# Changing a nanobody's interface with an Mrr domain protein

The target is a type IV restriction endonuclease Mrr domain-containing protein from Spirosomataceae.

Target sequence: MDKTKHIEKTIAWAQKNGFDNIKADIEGYDQPFAYERAADQQKFTPDVTGVSYSKKCFFEVTLKALDSQNSITKLTLLNELAKIKNSRLYLMAPTGNLKYAKEILETASLTNAEVVRI

Starting nanobody, numbered sequentially along the chain: QVQLVESGGGLVQAGGSLRLSCAASESLDNLLLMGWFRQAPGPEREFVATILPGFGPTYYRNSVKGRFTISRDNAKNTVYLQMNNMKPEDTAVYYCAARRFSNPGSKGGYQYWGQGTQVTVSS

Predicted structure:
Amino acid sequence: MDKTKHIEKTIAWAQKNGFDNIKADIEGYDQPFAYERAADQQKFTPDVTGVSYSKKCFFEVTLKALDSQNSITKLTLLNELAKIKNSRLYLMAPTGNLKYAKEILETASLTNAEVVRI
Amino acid sequence: QVQLVESGGGLVQAGGSLRLSCAASESLDNLLLMGWFRQAPGPEREFVATILPGFGPTYYRNSVKGRFTISRDNAKNTVYLQMNNMKPEDTAVYYCAARRFSNPGSKGGYQYWGQGTQVTVSS
């Protein structure tokens, strides 16, 4: 499933909500910093990052159809990075994915995250 | 279960250096977080440093930034705390701690702890 249109909506949401220095994992934007897993060199690139009050926040398009161990690992990684940096992870839920995003928030114990409908 | 074995504690003069080691009983790639905490006389352990050992990022308590460095050796399943320019207020029992990746029903925080190693900084 292609995230491109949802990432574009996420960028727009972040801009409207006062985030600047927007980076996004789509063509035409500066790419977010990619986190590399040492064991297998798997790269985890946040879908979008933006800065509010000098704190980098993460925005992840959250789709039930793309649920996997790697997607859960990514969300867990970004949640802990946000927690350590005293910032936030936003789970961006398009139509039909709100319930899934809320379920993941609970089942993966993403205590530094919140769900945003897009 | 993850077992953590600490070593390297001891007595050091103010301004001196000491390196703590924490060997994990399994691959660091299975651990979301490894960190060091310390406890001086008193009820609470305080955060010192943490690393995401599968990924590399590190974080420090403000009072130790620039003096302490947490690092990893994934081949040895070991995390280190290099403590430089030590001060008497660094005197404490130092604990290694670890957290596995979250699964359904897991709460945050550190799940596994070492036995502690005494660090004493004399004037």

All structures and binding outcomes here are computational estimates, and none has been measured.

## Trial 1: L32R, G105H, S106L

Binder L32, in CDR1, rested against target T76 and E80. In CDR3, G105 grazed target T107, and the S106 backbone hydrogen-bonded to target S109.

The triple variant showed sharply reduced predicted binding, so the starting design remained the baseline, the best design so far. No reliable pose emerged, and no single change could be blamed.

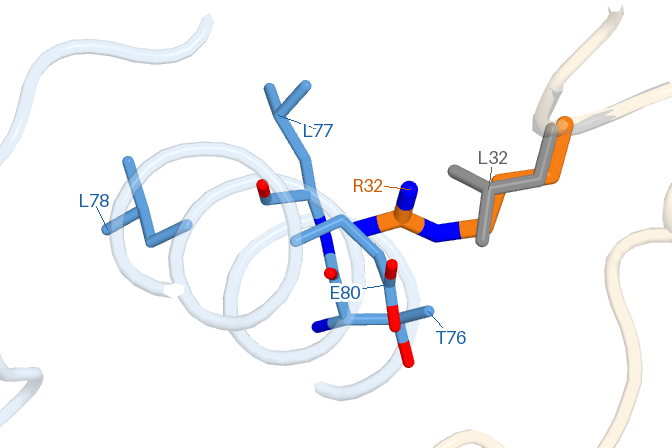
L32R overlaid on the baseline pose near target T76, L77, L78 and E80, with the old side chain gray, the new one orange and target residues blue. Each close-up shows one of several predicted models, with close polar atoms joined by dashes; the description keeps to bonds found in a majority of the models.

## Trial 2: F55K

Binder F55, in CDR2, sat among target strand residues Y35, E36, R37 and F44 and helix residue L77.

F55K probably lowered affinity greatly, according to the prediction, and was dropped. The complex could not be placed with confidence. A flexible, charged lysine presumably made a poor substitute for a flat ring among largely nonpolar surfaces.

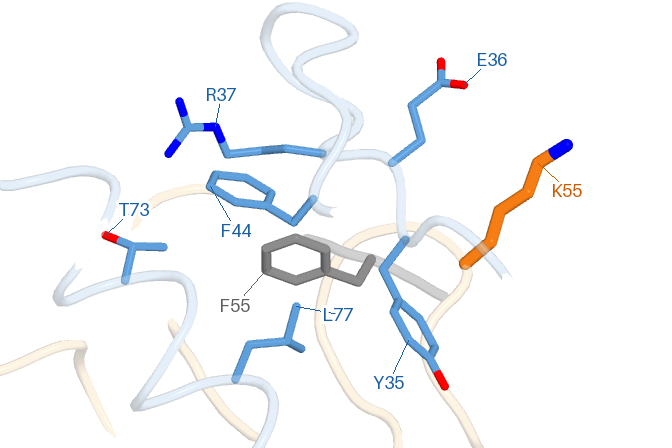
F55K overlaid on the baseline pose near target Y35, E36, R37, F44 and L77.

## Trial 3: F101W, S102Y

In CDR3, binder F101 contacted target T73, while S102 hydrogen-bonded to the backbone of target A108.

Taking on both changes gave a predicted improvement in binding, and they entered the baseline. W101 reached across target T73, T76 and L77, whereas Y102 found no consistent partner. Broader coverage of the helix by tryptophan was a plausible reason, though the changes were not separated.

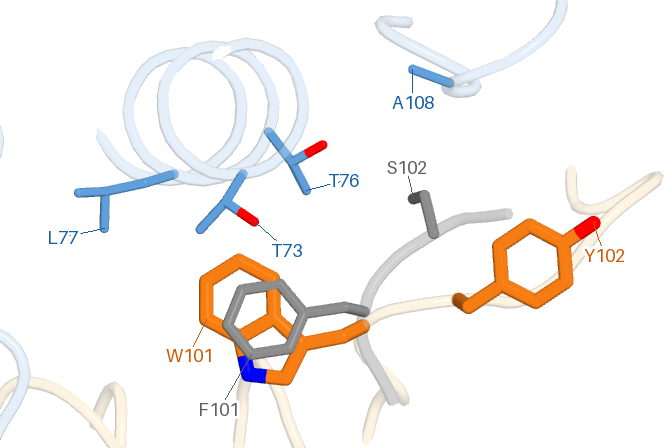
F101W and S102Y with target T73, T76, L77 and A108.

## Trial 4: F55D

Aspartate replaced the binder ring that lay against target Y35, E36, R37, F44 and L77.

Predicted affinity stood far below the baseline's, with no dependable pose, and F55 stayed. Since both charges had now fared badly, the likely problem was exchanging a hydrophobic ring for a group that is costly to bury.

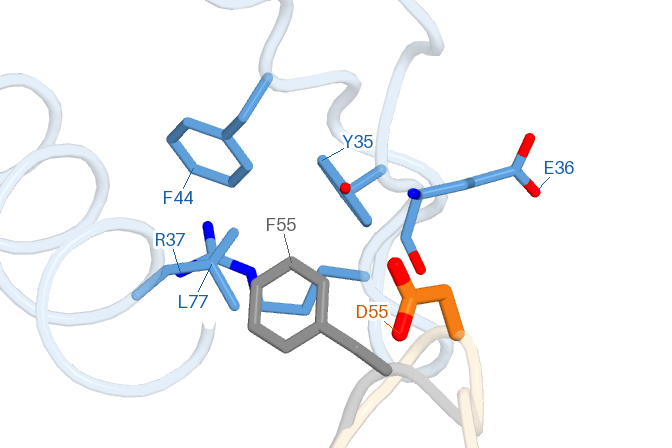
F55D overlaid on the baseline pose near target Y35, E36, R37, F44 and L77.

## Trial 5: T50V

Binder T50, in CDR2, had no lasting contact with the target.

The computed outcome was a gain over the baseline, and V50 was kept. It only brushed target I84, but binder Y59 regained packing with target L81 and K85, and the binder G108 backbone hydrogen-bonded to target K83. Swapping a hydroxyl for a methyl may have helped neighboring residues settle against this hydrophobic patch.

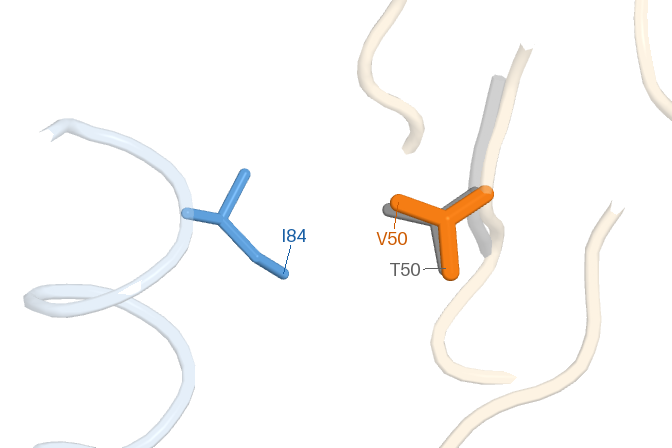
T50V beside target I84.

## Trial 6: L52G, Y102L

Binder L52, in CDR2, leaned on target L81. In the current baseline, Y102 lay against target Q69 and hydrogen-bonded to Q69 and T73.

The pair was expected to make binding much weaker and was discarded. The pose was unresolved. Glycine removed a hydrophobic side chain and leucine removed a ring and its hydroxyl, so either could have been responsible.

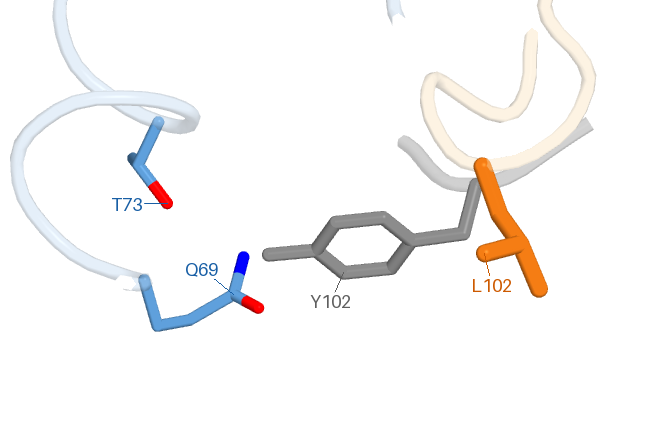
Y102L overlaid on the baseline pose near target Q69 and T73.

## Trial 7: Y102F

This change removed only the hydroxyl of binder Y102, its hydrogen-bonding link to target Q69 and T73.

The variant showed improved predicted binding and became the baseline. F102 still packed against Q69, and binder P57 recovered contact with target L81. The hydrogen bonds were apparently dispensable, perhaps because they did not repay the cost of taking the hydroxyl out of water.

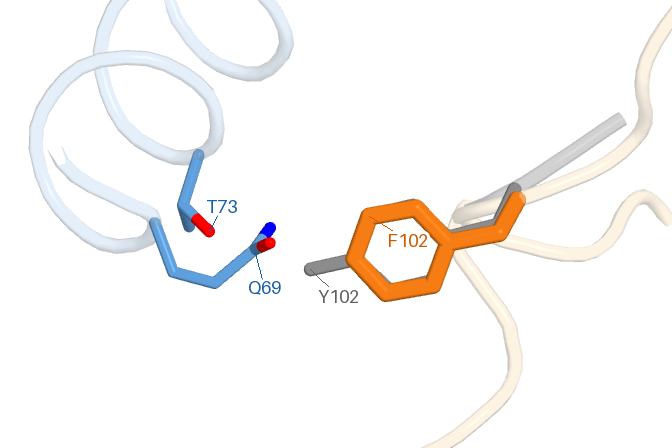
Y102F with target Q69 and T73.

## Trial 8: N103T, G105P

Neither N103 nor G105, both in the binder's CDR3, held a stable target contact at this stage.

In the prediction, the pair probably boosted affinity, and both were carried forward. T103 stayed clear of the target and P105 just reached target S109, so contacts explained little. Proline may have stiffened the loop, but its effect was not isolated.

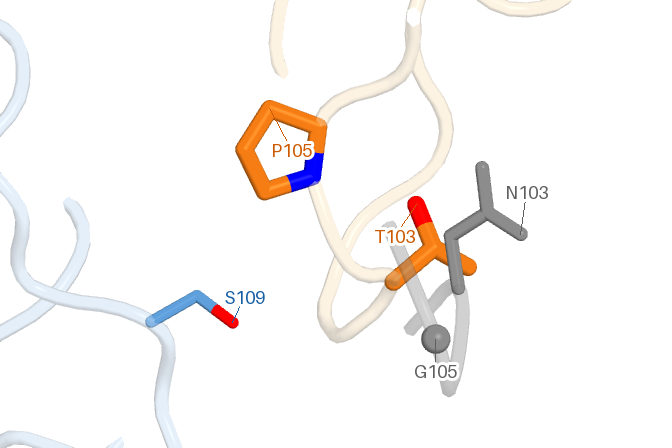
G105P and N103T near target S109, with the old binder overlaid on the new pose.

## Trial 9: Y59F, P105E, G108D

Binder Y59, in CDR2, was then packing against target I84. P105 skimmed target S109, and binder G108 had no regular partner.

Together the changes brought a predicted improvement and formed the next baseline. F59 spanned target L81, I84 and K85. E105 made a salt bridge with target K83 and a hydrogen bond to target T111, while D108 made no consistent contact. Binder L33 also met target E80, and binder R99 came near the like-charged K83. Wider packing or charge pairing could have helped, but the credit could not be divided.

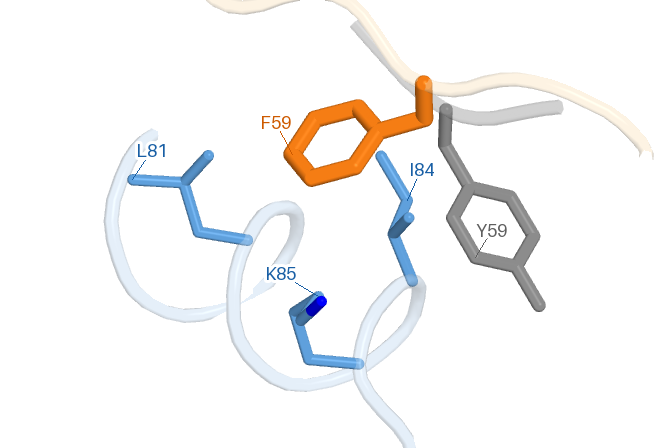
Y59F with target L81, I84 and K85.

## Trial 10: D29F, F59L

Binder D29, in CDR1, lightly touched target A39, and F59 covered target L81, I84 and K85.

Computed affinity fell far below the baseline's, and neither change was kept. No trustworthy pose was found. Leucine may have covered the helix less well than a ring, or the bulky F29 may have disturbed CDR1.

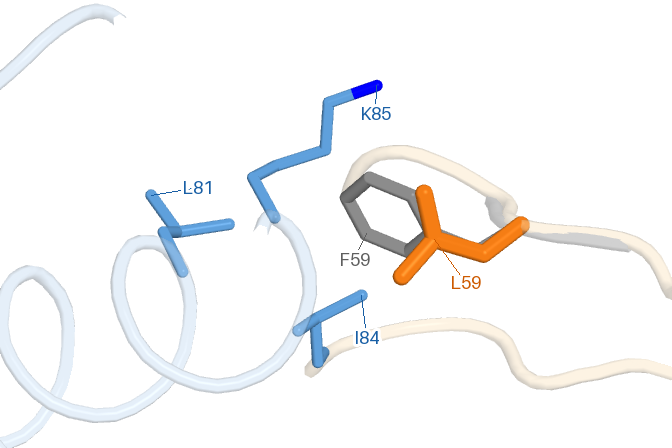
F59L overlaid on the baseline pose near target L81, I84 and K85.

## Trial 11: W101H

Binder W101 lay across target T73, T76 and L77.

The predicted outcome was a large loss, so tryptophan stayed. H101 made only glancing contact with T73. Binder P57 left target L81, and the salt bridge to target K83 passed from binder E105 to D108, while binder D29 settled against target A39. The smaller, more polar ring likely covered too little of the helix.

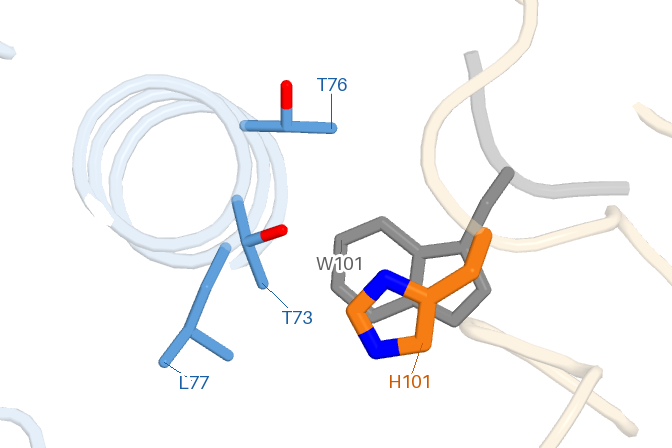
W101H with target T73, T76 and L77.

## Trial 12: E105A

Binder E105 formed a salt bridge with target K83 and a hydrogen bond to target T111.

Alanine was expected to make binding about the same, and the baseline kept E105. A105 merely brushed K83, and a salt bridge from binder R99 to target E80 also disappeared. These polar links evidently added little, possibly because water competes well for them.

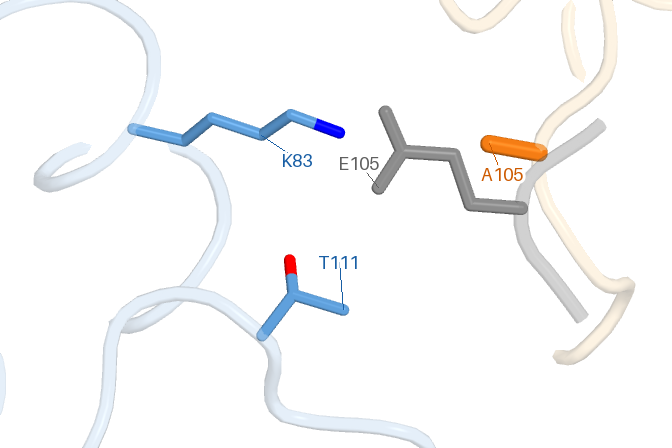
E105A with target K83 and T111.

## Trial 13: L32I, W101F

Binder L32 contacted target T76 and E80, and W101 contacted target T73, T76 and L77.

The variant showed reduced predicted binding and was set aside. I32 kept leucine's partners, but F101 no longer reached L77, and binder P57 lost target L81. As with histidine, a smaller ring seemed a likely cause, although isoleucine could have contributed.

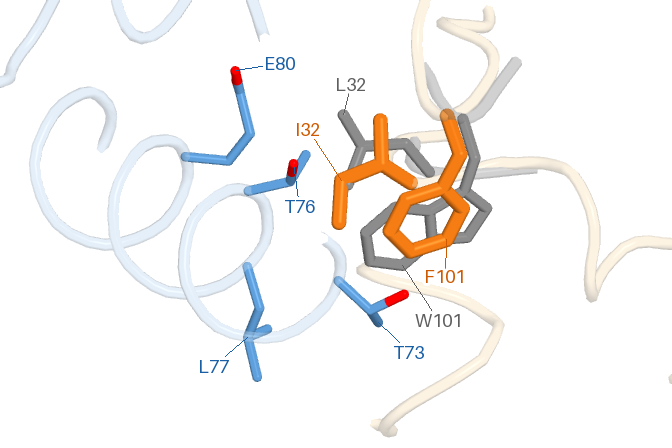
W101F and L32I with target T73, T76, L77 and E80.

## Trial 14: F55H

Histidine replaced binder F55 amid target Y35, E36, R37, F44 and L77.

Modelled affinity dropped steeply, no convincing pose remained, and the change was rejected. Aromaticity alone was apparently insufficient. Taken with lysine and aspartate, this suggested that the site needed hydrophobic bulk.

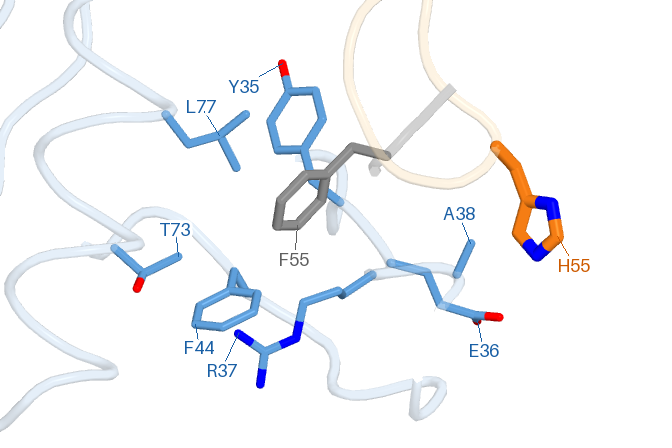
F55H overlaid on the baseline pose near target Y35, E36, R37, F44 and L77.

## Trial 15: L32N, F59M

Binder L32 rested on target T76 and E80, and F59 on target L81, I84 and K85.

The predicted result was a heavy loss of binding, leaving the baseline unchanged. N32 retained only E80 and M59 only I84. Binder V50 moved against I84, but W101 lost target T73 and E105 lost its bridge to target K83. Thinner packing at either changed position could have loosened the interface.

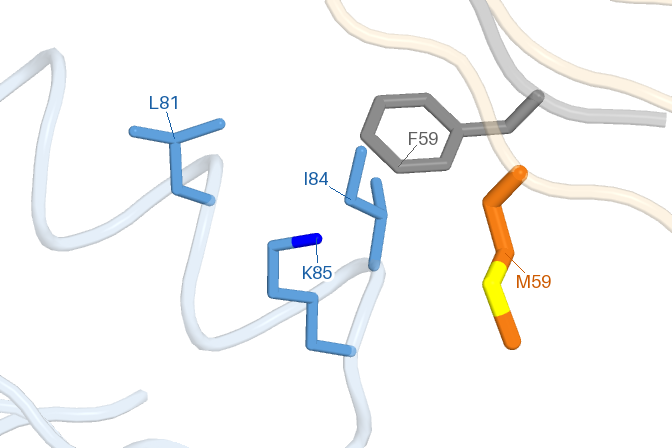
F59M with target L81, I84 and K85.

## The best design and what the target wants

The best design came from trial 9 and carried T50V, Y59F, F101W, S102F, N103T, G105E and G108D. It had a confidently modelled interface and far better predicted binding than the start.

Final sequence: QVQLVESGGGLVQAGGSLRLSCAASESLDNLLLMGWFRQAPGPEREFVAVILPGFGPTFYRNSVKGRFTISRDNAKNTVYLQMNNMKPEDTAVYYCAARRWFTPESKDGYQYWGQGTQVTVSS

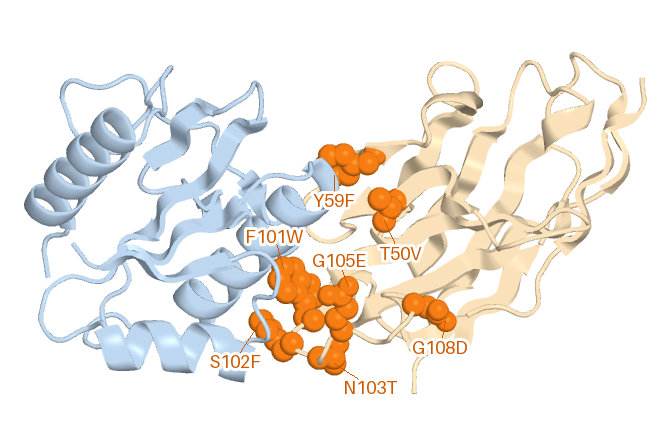
The whole final complex, with the target pale blue, the binder pale orange and side chains that differ from the start as orange spheres.

The predictions favored broad hydrophobic coverage of the target's helical face and adjoining strands. The clearest preferences were binder F55, among target Y35, E36, R37, F44 and L77, and binder W101, across target T73, T76 and L77. At binder position 102, phenylalanine beat tyrosine and ended up against target Q69, I72 and T73. Valine beat threonine at binder position 50, near target I84.

The predictions also supported keeping binder L32 against target T76 and E80, L52 against L81, and F59 against L81, I84 and K85, although these were only changed in combinations. Binder P57 packing and the backbone hydrogen bond from binder G54 to target A38 persisted in the final design but were never tested directly.

The changes to avoid, by these predictions, were charged or polar residues at binder position 55, smaller rings at 101 and, less certainly, nonaromatic residues at 59. The salt bridge from binder E105 to target K83 appeared optional.